# Design review: a minibinder against MraZ

The target was the transcriptional regulator MraZ from *Heliobacterium modesticaldum*.

Target sequence: MFMGEYQHAIDPKGRLFMPARLRESLGEAFVATKGLDGCLFVYPKEEWKRLEEKLKALPFTRADARAFQRFFFSGAGECEVDKQGRILVPAHLREHAALEKDVVIIGAGARVEIWSRERWSKYNEKAAPSYEEVAEKLIDFDL

Starting binder sequence: SLERRRRELLRQLQELDADFEREFADFQRRRDRIDEDDEEEFQELFREFMVFFDRYWNRKSMIEWFLAEVDRALRNQ

In silico complex, binder last:
Amino acid sequence: MFMGEYQHAIDPKGRLFMPARLRESLGEAFVATKGLDGCLFVYPKEEWKRLEEKLKALPFTRADARAFQRFFFSGAGECEVDKQGRILVPAHLREHAALEKDVVIIGAGARVEIWSRERWSKYNEKAAPSYEEVAEKLIDFDL
Amino acid sequence: SLERRRRELLRQLQELDADFEREFADFQRRRDRIDEDDEEEFQELFREFMVFFDRYWNRKSMIEWFLAEVDRALRNQ
């Protein structure tokens, strides 16, 4: 489970610190892909495999299955953390999410999200508290 | 109690999965009404379903994570 909001910067080569608290749950290798609303989604490899298996199990037509695979998998890439705790964000993902300098990394339950600071600010101005409400209720459940 | 928390999480998961079944059936009915040549309408429907699927998956994974934590706590009593 991923929680928290972290402000960092991406360097000109596309390297970005992954907060240690998030790294503990992501593992040494994980998958980054294009996210909804112009961010990046980052999944542990095991969670990515579960997602893939769920999508493959849905009774789609062959055309629909191809569309789902293009949507989820065509931009996805494996990432590793270097010795300094940084990841390299591929250029096509940086372009998708407009990652130039100021970045916000959030824990979003089952995944990590990487946002430009500008897009994160706009999203929060109008965002519904859907996943945050669920997380707060589950945290208040006092596990 | 941990047992009450477990039952509540299972109920939430059942409701979430039931909602998914209804939304997937709705996607299938709407998909069947779109001409195969109408790529624009298909892409819009597909995108709409993917927004829903993403929210469903994230919430489902969180509930399953909490269930695993409760089950671990029950084993350690």

All structures and binding outcomes here were computed, not measured.

## Round 1: Glu8→Met/Phe20→Glu

In the binder's first helix, Glu8 had no steady target contact, while Phe20 lay against target Lys54 and Leu58. Swapped into the starting design, the pair severely impaired predicted binding, and the start remained the incumbent. The variant could not be placed reliably on the target. A carboxylate probably made a poor replacement for a ring covering nonpolar surface, although neither substitution was tested alone.

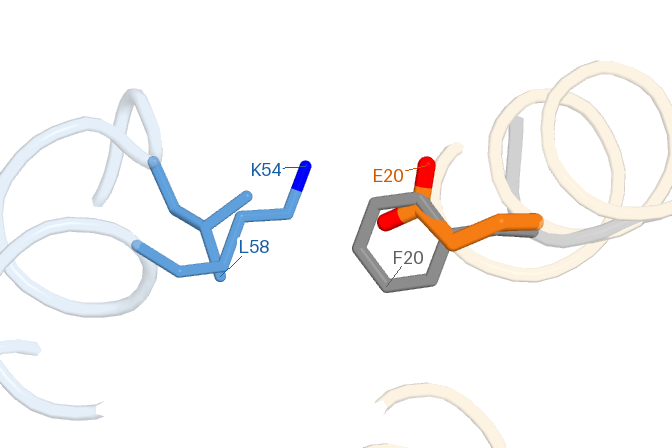
Phe20→Glu overlaid on the earlier pose, with the old side chain gray, the new one orange, and target Lys54 and Leu58 blue. Throughout, dashed lines are the polar contacts of just the one model drawn; the text counts only contacts that most of the models share.

## Round 2: Phe20→Tyr/Arg31→Ile

Binder Phe20 covered target Lys54 and Leu58, and Arg31, farther along the first helix, formed a salt bridge with target Asp64. The pair seemed to hurt predicted binding badly and was dropped. No dependable binding arrangement emerged. The cost may have come from burying a hydroxyl, losing the salt bridge, or both.

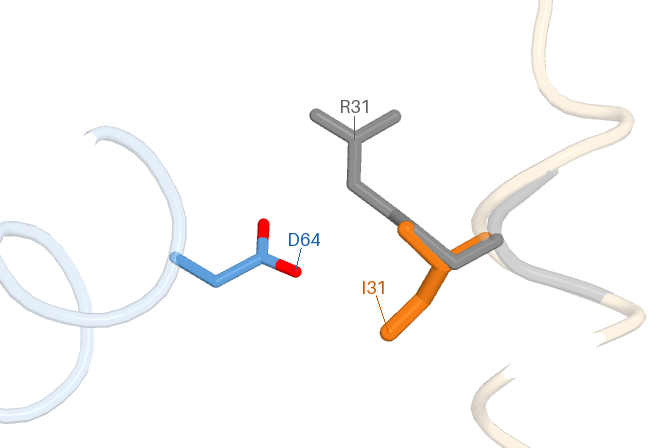
Arg31→Ile overlaid on the earlier pose, beside target Asp64.

## Round 3: Phe42→Val/Trp57→Tyr

In the binder's second helix, Phe42 touched target Asp64 and Ala67. Binder Trp57 hydrogen-bonded to target Glu47 and rested against Arg50, Leu51 and Lys54. Applied to the incumbent, the substitutions disfavored modeled binding and were not kept. Val42 made no lasting contact, while Tyr57 still bonded to target Glu47 but lost Arg50. The smaller ring may have filled this site less well.

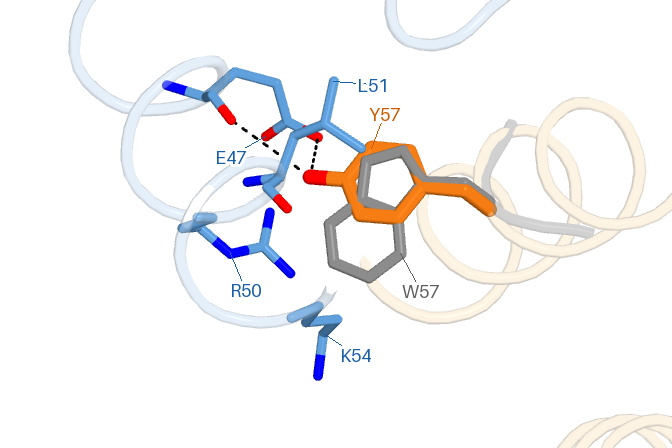
Trp57→Tyr among target Glu47, Arg50, Leu51 and Lys54.

## Round 4: Phe46→Tyr/Met50→Trp

On the binder's second helix, Phe46 met target Ala67, Phe68 and Phe71, and Met50 met target Phe68, Phe71 and Phe72. The pair appeared to leave predicted affinity about where it was, so the incumbent stood. Tyr46 added a hydrogen bond to target Asp64 but lost Phe71, and Trp50 settled against target Leu36 and Phe72. Gains and losses may have canceled.

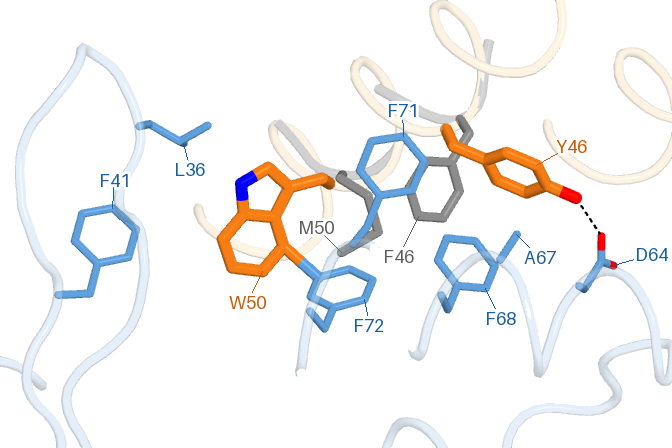
Phe46→Tyr/Met50→Trp with target Leu36, Asp64, Ala67, Phe68, Phe71 and Phe72.

## Round 5: Met50→Val/Asn58→Val

Binder Met50 reached the target's phenylalanine cluster, and Asn58, two turns along, hydrogen-bonded to the backbone of target loop residues Ala108 and Ala110. Predicted binding with the two valines worsened sharply, and they were discarded. The complex was too uncertain to interpret. Valine's short reach, lack of side-chain hydrogen bonds and modest helix preference could all have contributed.

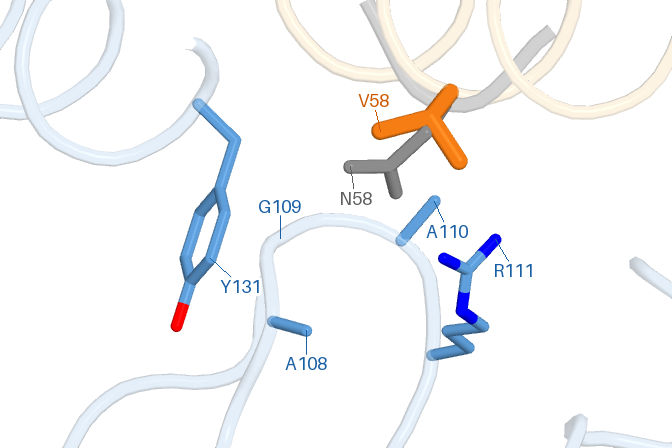
Asn58→Val overlaid on the earlier pose, near target Ala108, Gly109, Ala110 and Arg111.

## Round 6: Asp54→Ser/Asn58→Ile

Binder Asp54, in the second helix, sat against target Leu36 and Phe41 and formed a salt bridge with Arg111. Binder Asn58 held the target loop's backbone. Swapped into the incumbent, the pair greatly impaired computed binding and was rejected. Again the binder had no credible placement. Losing Asn58 was common to this round and the previous one, which suggested that its hydrogen bonds mattered.

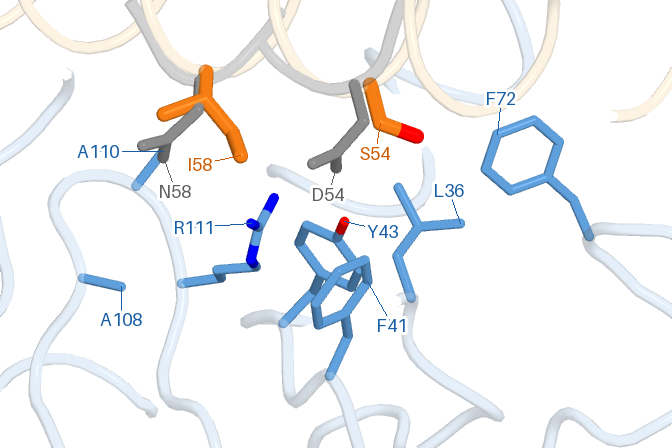
Asp54→Ser/Asn58→Ile overlaid on the earlier pose, with target Leu36, Phe41, Ala108, Ala110 and Arg111.

## Round 7: Arg55→Thr/Trp57→Tyr

Binder Arg55 had no consistent target partner, whereas nearby Trp57 lay along the target helix from Glu47 to Lys54. The pair seemed to hurt predicted binding, and the incumbent stayed. Thr55 remained unengaged, while Tyr57 kept target Glu47 and Leu51 but lost Arg50 and Lys54. Both variants carrying Tyr57 had fallen behind, pointing to a preference for tryptophan's broader ring.

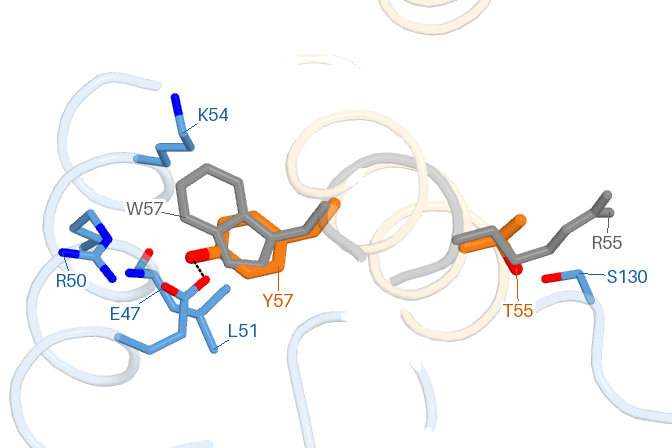
Arg55→Thr/Trp57→Tyr with target Glu47, Arg50, Leu51, Lys54 and Ser130.

## Round 8: Asn58→Asp/Phe66→Gln

Binder Asn58 bonded to target Ala108 and Ala110, and Phe66, later in the same helix, touched target Met1, Leu138 and Leu143. Applied to the incumbent, the substitutions disfavored predicted binding and were set aside. Asp58 only grazed the two alanines, and Gln66 had no stable contact. Aspartate lacks asparagine's hydrogen-bond donor and glutamine offers little nonpolar surface, so either could have been responsible.

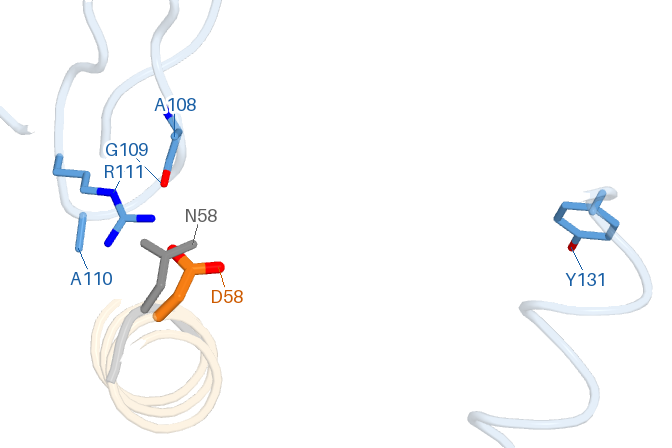
Asn58→Asp beside target Ala108, Gly109, Ala110 and Arg111.

## Round 9: Phe27→Ala/Phe42→Val

Phe27, in the binder's first helix, touched target Phe60, and binder Phe42 met target Asp64 and Ala67. The pair appeared to leave modeled affinity roughly unchanged and was not adopted. Neither smaller residue kept a steady contact, but binder Phe49 picked up target Phe60, Glu21 paired with target Lys54, and Gln28 bonded to the backbone of target Pro59. These contacts may have compensated for the missing rings.

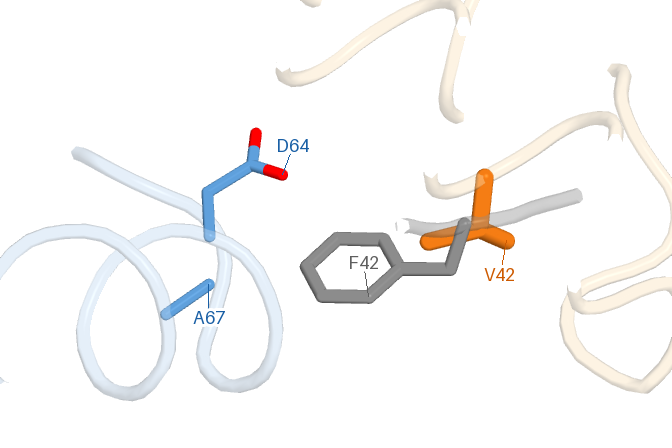
Phe42→Val beside target Asp64 and Ala67.

## Round 10: Arg47→Lys/Asp54→Val

Arg47, in the binder's second helix, made no lasting target contact. Binder Asp54 paired with target Arg111 while lying against the strand residues Leu36 and Phe41. Predicted binding with the pair improved, and this variant became the incumbent.

Lys47 was also unengaged, and Val54 kept both nonpolar contacts without the salt bridge. Valine probably suited this patch because burying a carboxylate strips away its water, a cost that a salt bridge does not always repay. A contribution from Lys47 could not be excluded.

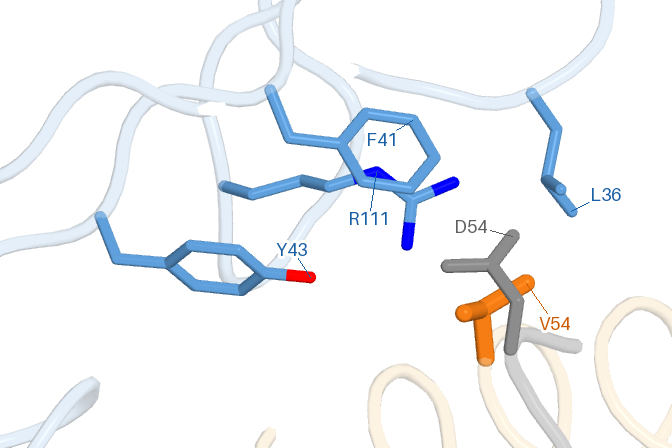
Asp54→Val among target Leu36, Phe41, Tyr43 and Arg111.

## Round 11: Glu8→Arg/Lys60→Leu

Neither Glu8 in the binder's first helix nor Lys60 in its second engaged the target steadily. Swapped into the incumbent, the substitutions did not appreciably alter predicted binding and were left out. Arg8 merely brushed target Asp140 and Leu143, and Leu60 found no partner. Both probably lay too near the edge of the interface to add much.

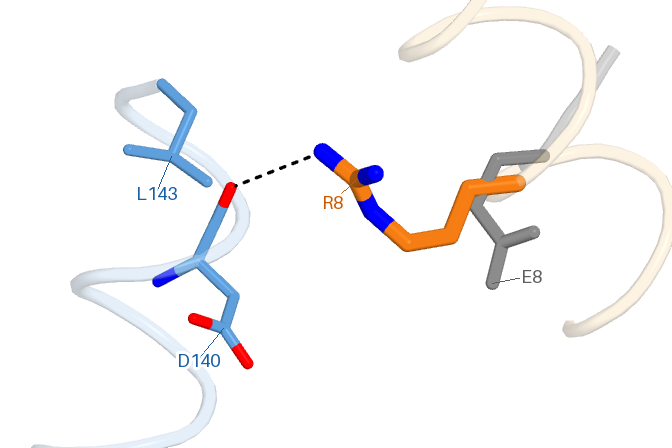
Glu8→Arg near target Asp140 and Leu143.

## Round 12: Met62→Ile/Glu64→Arg

Late in the binder's second helix, Met62 touched target Met1 and Gly109, and Glu64 formed a salt bridge with target Arg50. The pair seemed neutral for modeled binding, so the incumbent stood. Ile62 preserved both contacts, while Arg64 put a positive charge near target Arg50. Tolerance of that reversal suggested that the salt bridge contributed little.

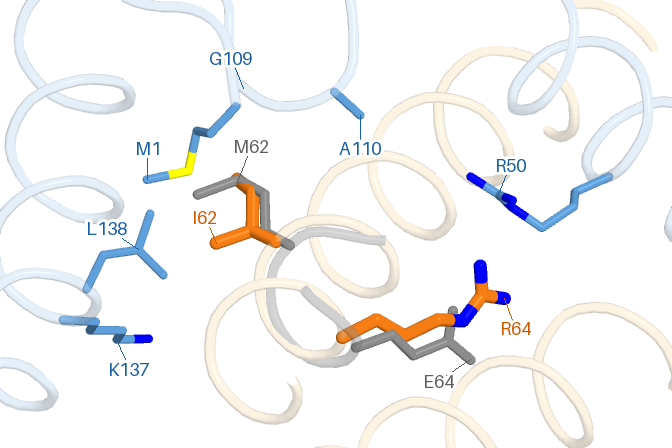
Met62→Ile/Glu64→Arg with target Met1, Arg50 and Gly109.

## Round 13: Phe24→Ile/Phe53→Arg

Phe24, in the binder's first helix, covered target loop residues Leu58, Pro59 and Phe60. Phe53, in the second, nestled against target Leu51, Lys54 and Leu55. Applied to the incumbent, the pair strongly disfavored predicted binding and was dropped. No trustworthy complex resulted. Arginine among leucines and beside a lysine was a likely cause, though losing the Phe24 ring may also have mattered.

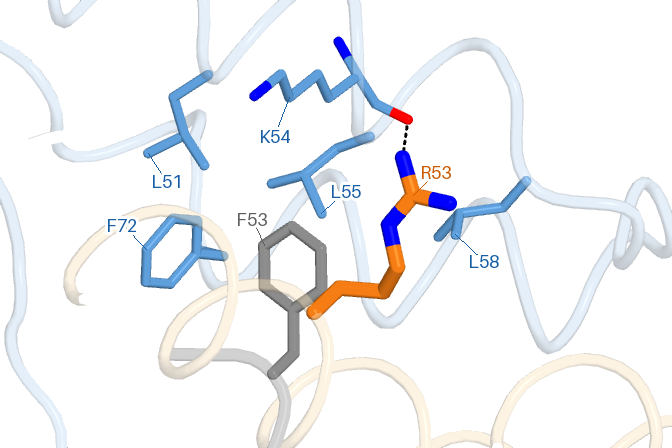
Phe53→Arg with target Leu51, Lys54, Leu55, Leu58 and Phe72.

## Round 14: Glu39→Asp/Met50→Trp

Glu39, early in the binder's second helix, had no regular target contact, while Met50 touched target Phe68, Phe71 and Phe72. The pair appeared to leave computed affinity about where it was and was not retained. Asp39 stayed unengaged, and Trp50 met the same phenylalanines. The cluster apparently accepted a larger side chain without rewarding it.

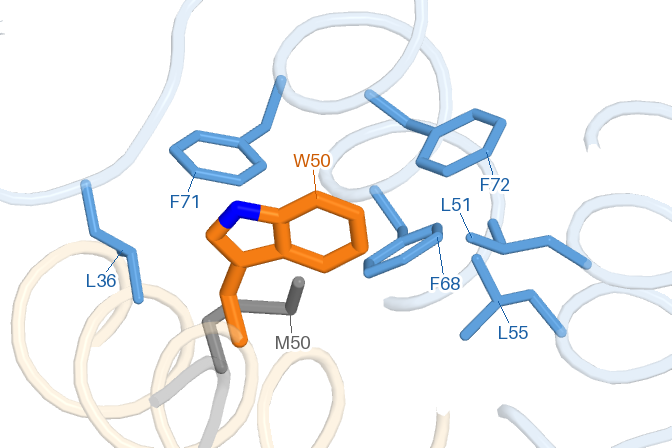
Met50→Trp with target Leu36, Phe68, Phe71 and Phe72.

## Round 15: Asn58→Tyr/Trp65→Asp

Binder Asn58 bonded to the backbone of target Ala108 and Ala110, and Trp65, two turns along, leaned on target Met1. Predicted binding with the pair worsened greatly, leaving the incumbent in place. Tyr58 lay against target Arg111 without the backbone bonds, Asp65 still touched target Met1, and binder Phe49 lost target Phe68. The missing hydrogen bonds were again a plausible cause, alongside the exchange of a large ring for a charge at binder position 65.

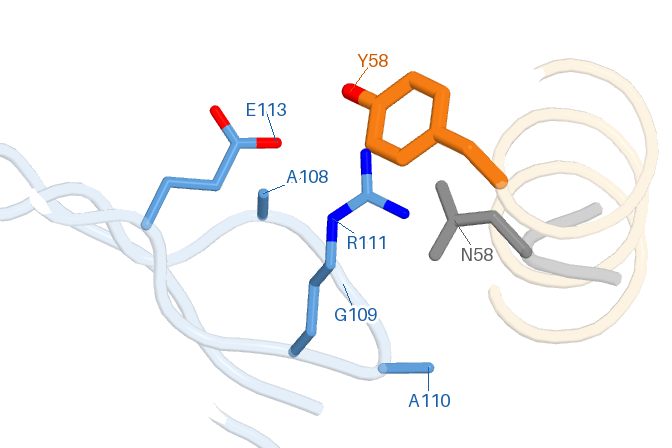
Asn58→Tyr beside target Ala108, Gly109, Ala110, Arg111 and Glu113.

## Round 16: Glu8→Arg/Phe46→Tyr

Binder Glu8 lacked a steady partner, and Phe46 rested on target Ala67, Phe68 and Phe71. Swapped into the incumbent, the substitutions boosted predicted binding, and both were carried forward. Arg8 made no lasting contact. Tyr46 hydrogen-bonded to target Asp64 and kept Ala67 and Phe68, though not Phe71. Binder Phe49 gained target Phe60, while binder Phe42 lost its contacts.

The hydroxyl plausibly helped by reaching a polar partner while the ring stayed on nonpolar surface. However, each substitution had already appeared in a neutral pair, so neither could take sole credit.

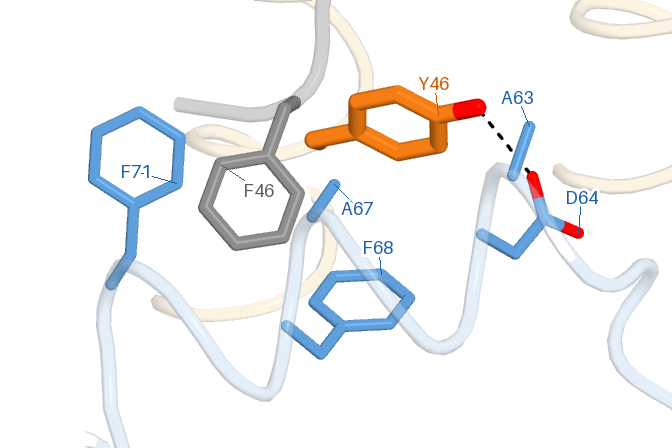
Phe46→Tyr among target Ala63, Asp64, Ala67, Phe68 and Phe71.

## Round 17: Arg5→Ile/Asn58→Arg

Arg5, early in the binder's first helix, touched target Leu143 and bonded to its backbone. Binder Asn58 still held target Ala108 and Ala110. The pair seemed to hurt predicted binding and was not kept. Ile5 had no stable contact, and Arg58 traded the backbone bonds for contact with target Leu36 and Arg111. Lost hydrogen bonds at both positions and repulsion between the arginines may have outweighed the new packing.

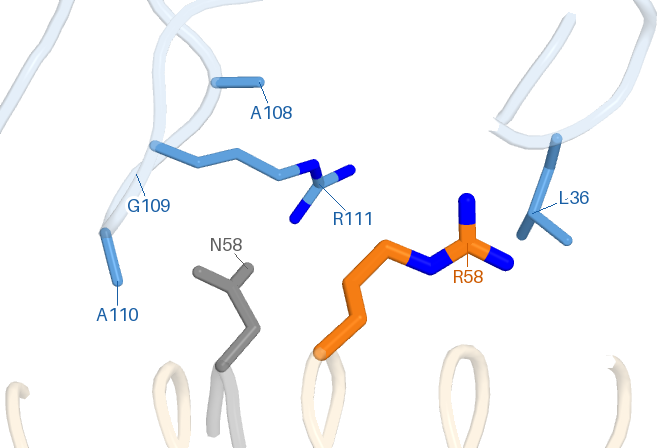
Asn58→Arg with target Leu36, Ala108, Gly109, Ala110 and Arg111.

## Final design: Glu8→Arg/Phe46→Tyr/Arg47→Lys/Asp54→Val

The best design was the round 16 variant, which included the round 10 substitutions. Its predicted binding was far better than the start's, and its interface was modeled with confidence.

Final binder sequence: SLERRRRRLLRQLQELDADFEREFADFQRRRDRIDEDDEEEFQELYKEFMVFFVRYWNRKSMIEWFLAEVDRALRNQ

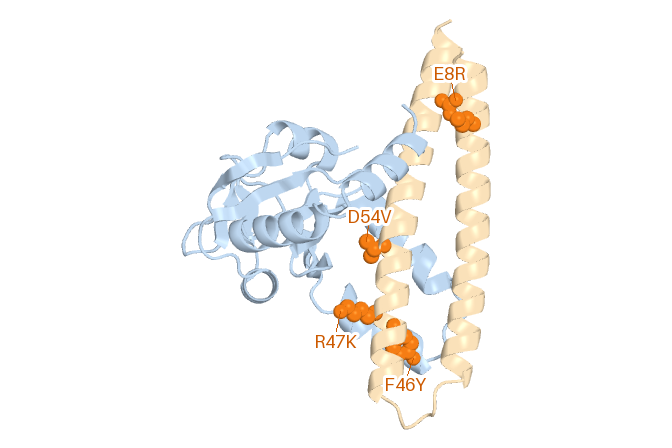
The final complex, with the target pale blue, the binder pale orange, and side chains that differ from the start as orange spheres.

## What the predictions favored

The predictions favored a nonpolar core spread across both binder helices. Binder Phe20, Phe24 and Phe53 covered the target from Leu51 to Phe60, while binder Phe49 and Met50 met the target's phenylalanines. Beside that core, the preferred design placed a small hydrophobic residue, Val54, against target Leu36 and Phe41.

The favored polar groups were those with well-placed hydrogen-bond partners: binder Asn58 with the backbone of target Ala108 and Ala110, binder Trp57 with target Glu47, and binder Tyr46 with target Asp64. Every variant that replaced Asn58 fared worse, whether with valine, isoleucine, aspartate, tyrosine or arginine.

Because substitutions came in pairs, advice on single positions remained an inference. Within that limit, the predictions argued against replacing binder Asn58, shrinking Trp57 to tyrosine, or putting charge at binder positions 20 and 53. Binder Arg5, Arg31, Trp65 and Phe66 were changed only in pairs that lost ground, so keeping them was the cautious choice. There appeared to be more freedom at binder positions 27, 42, 62 and 64, and position 50 tolerated either methionine or tryptophan.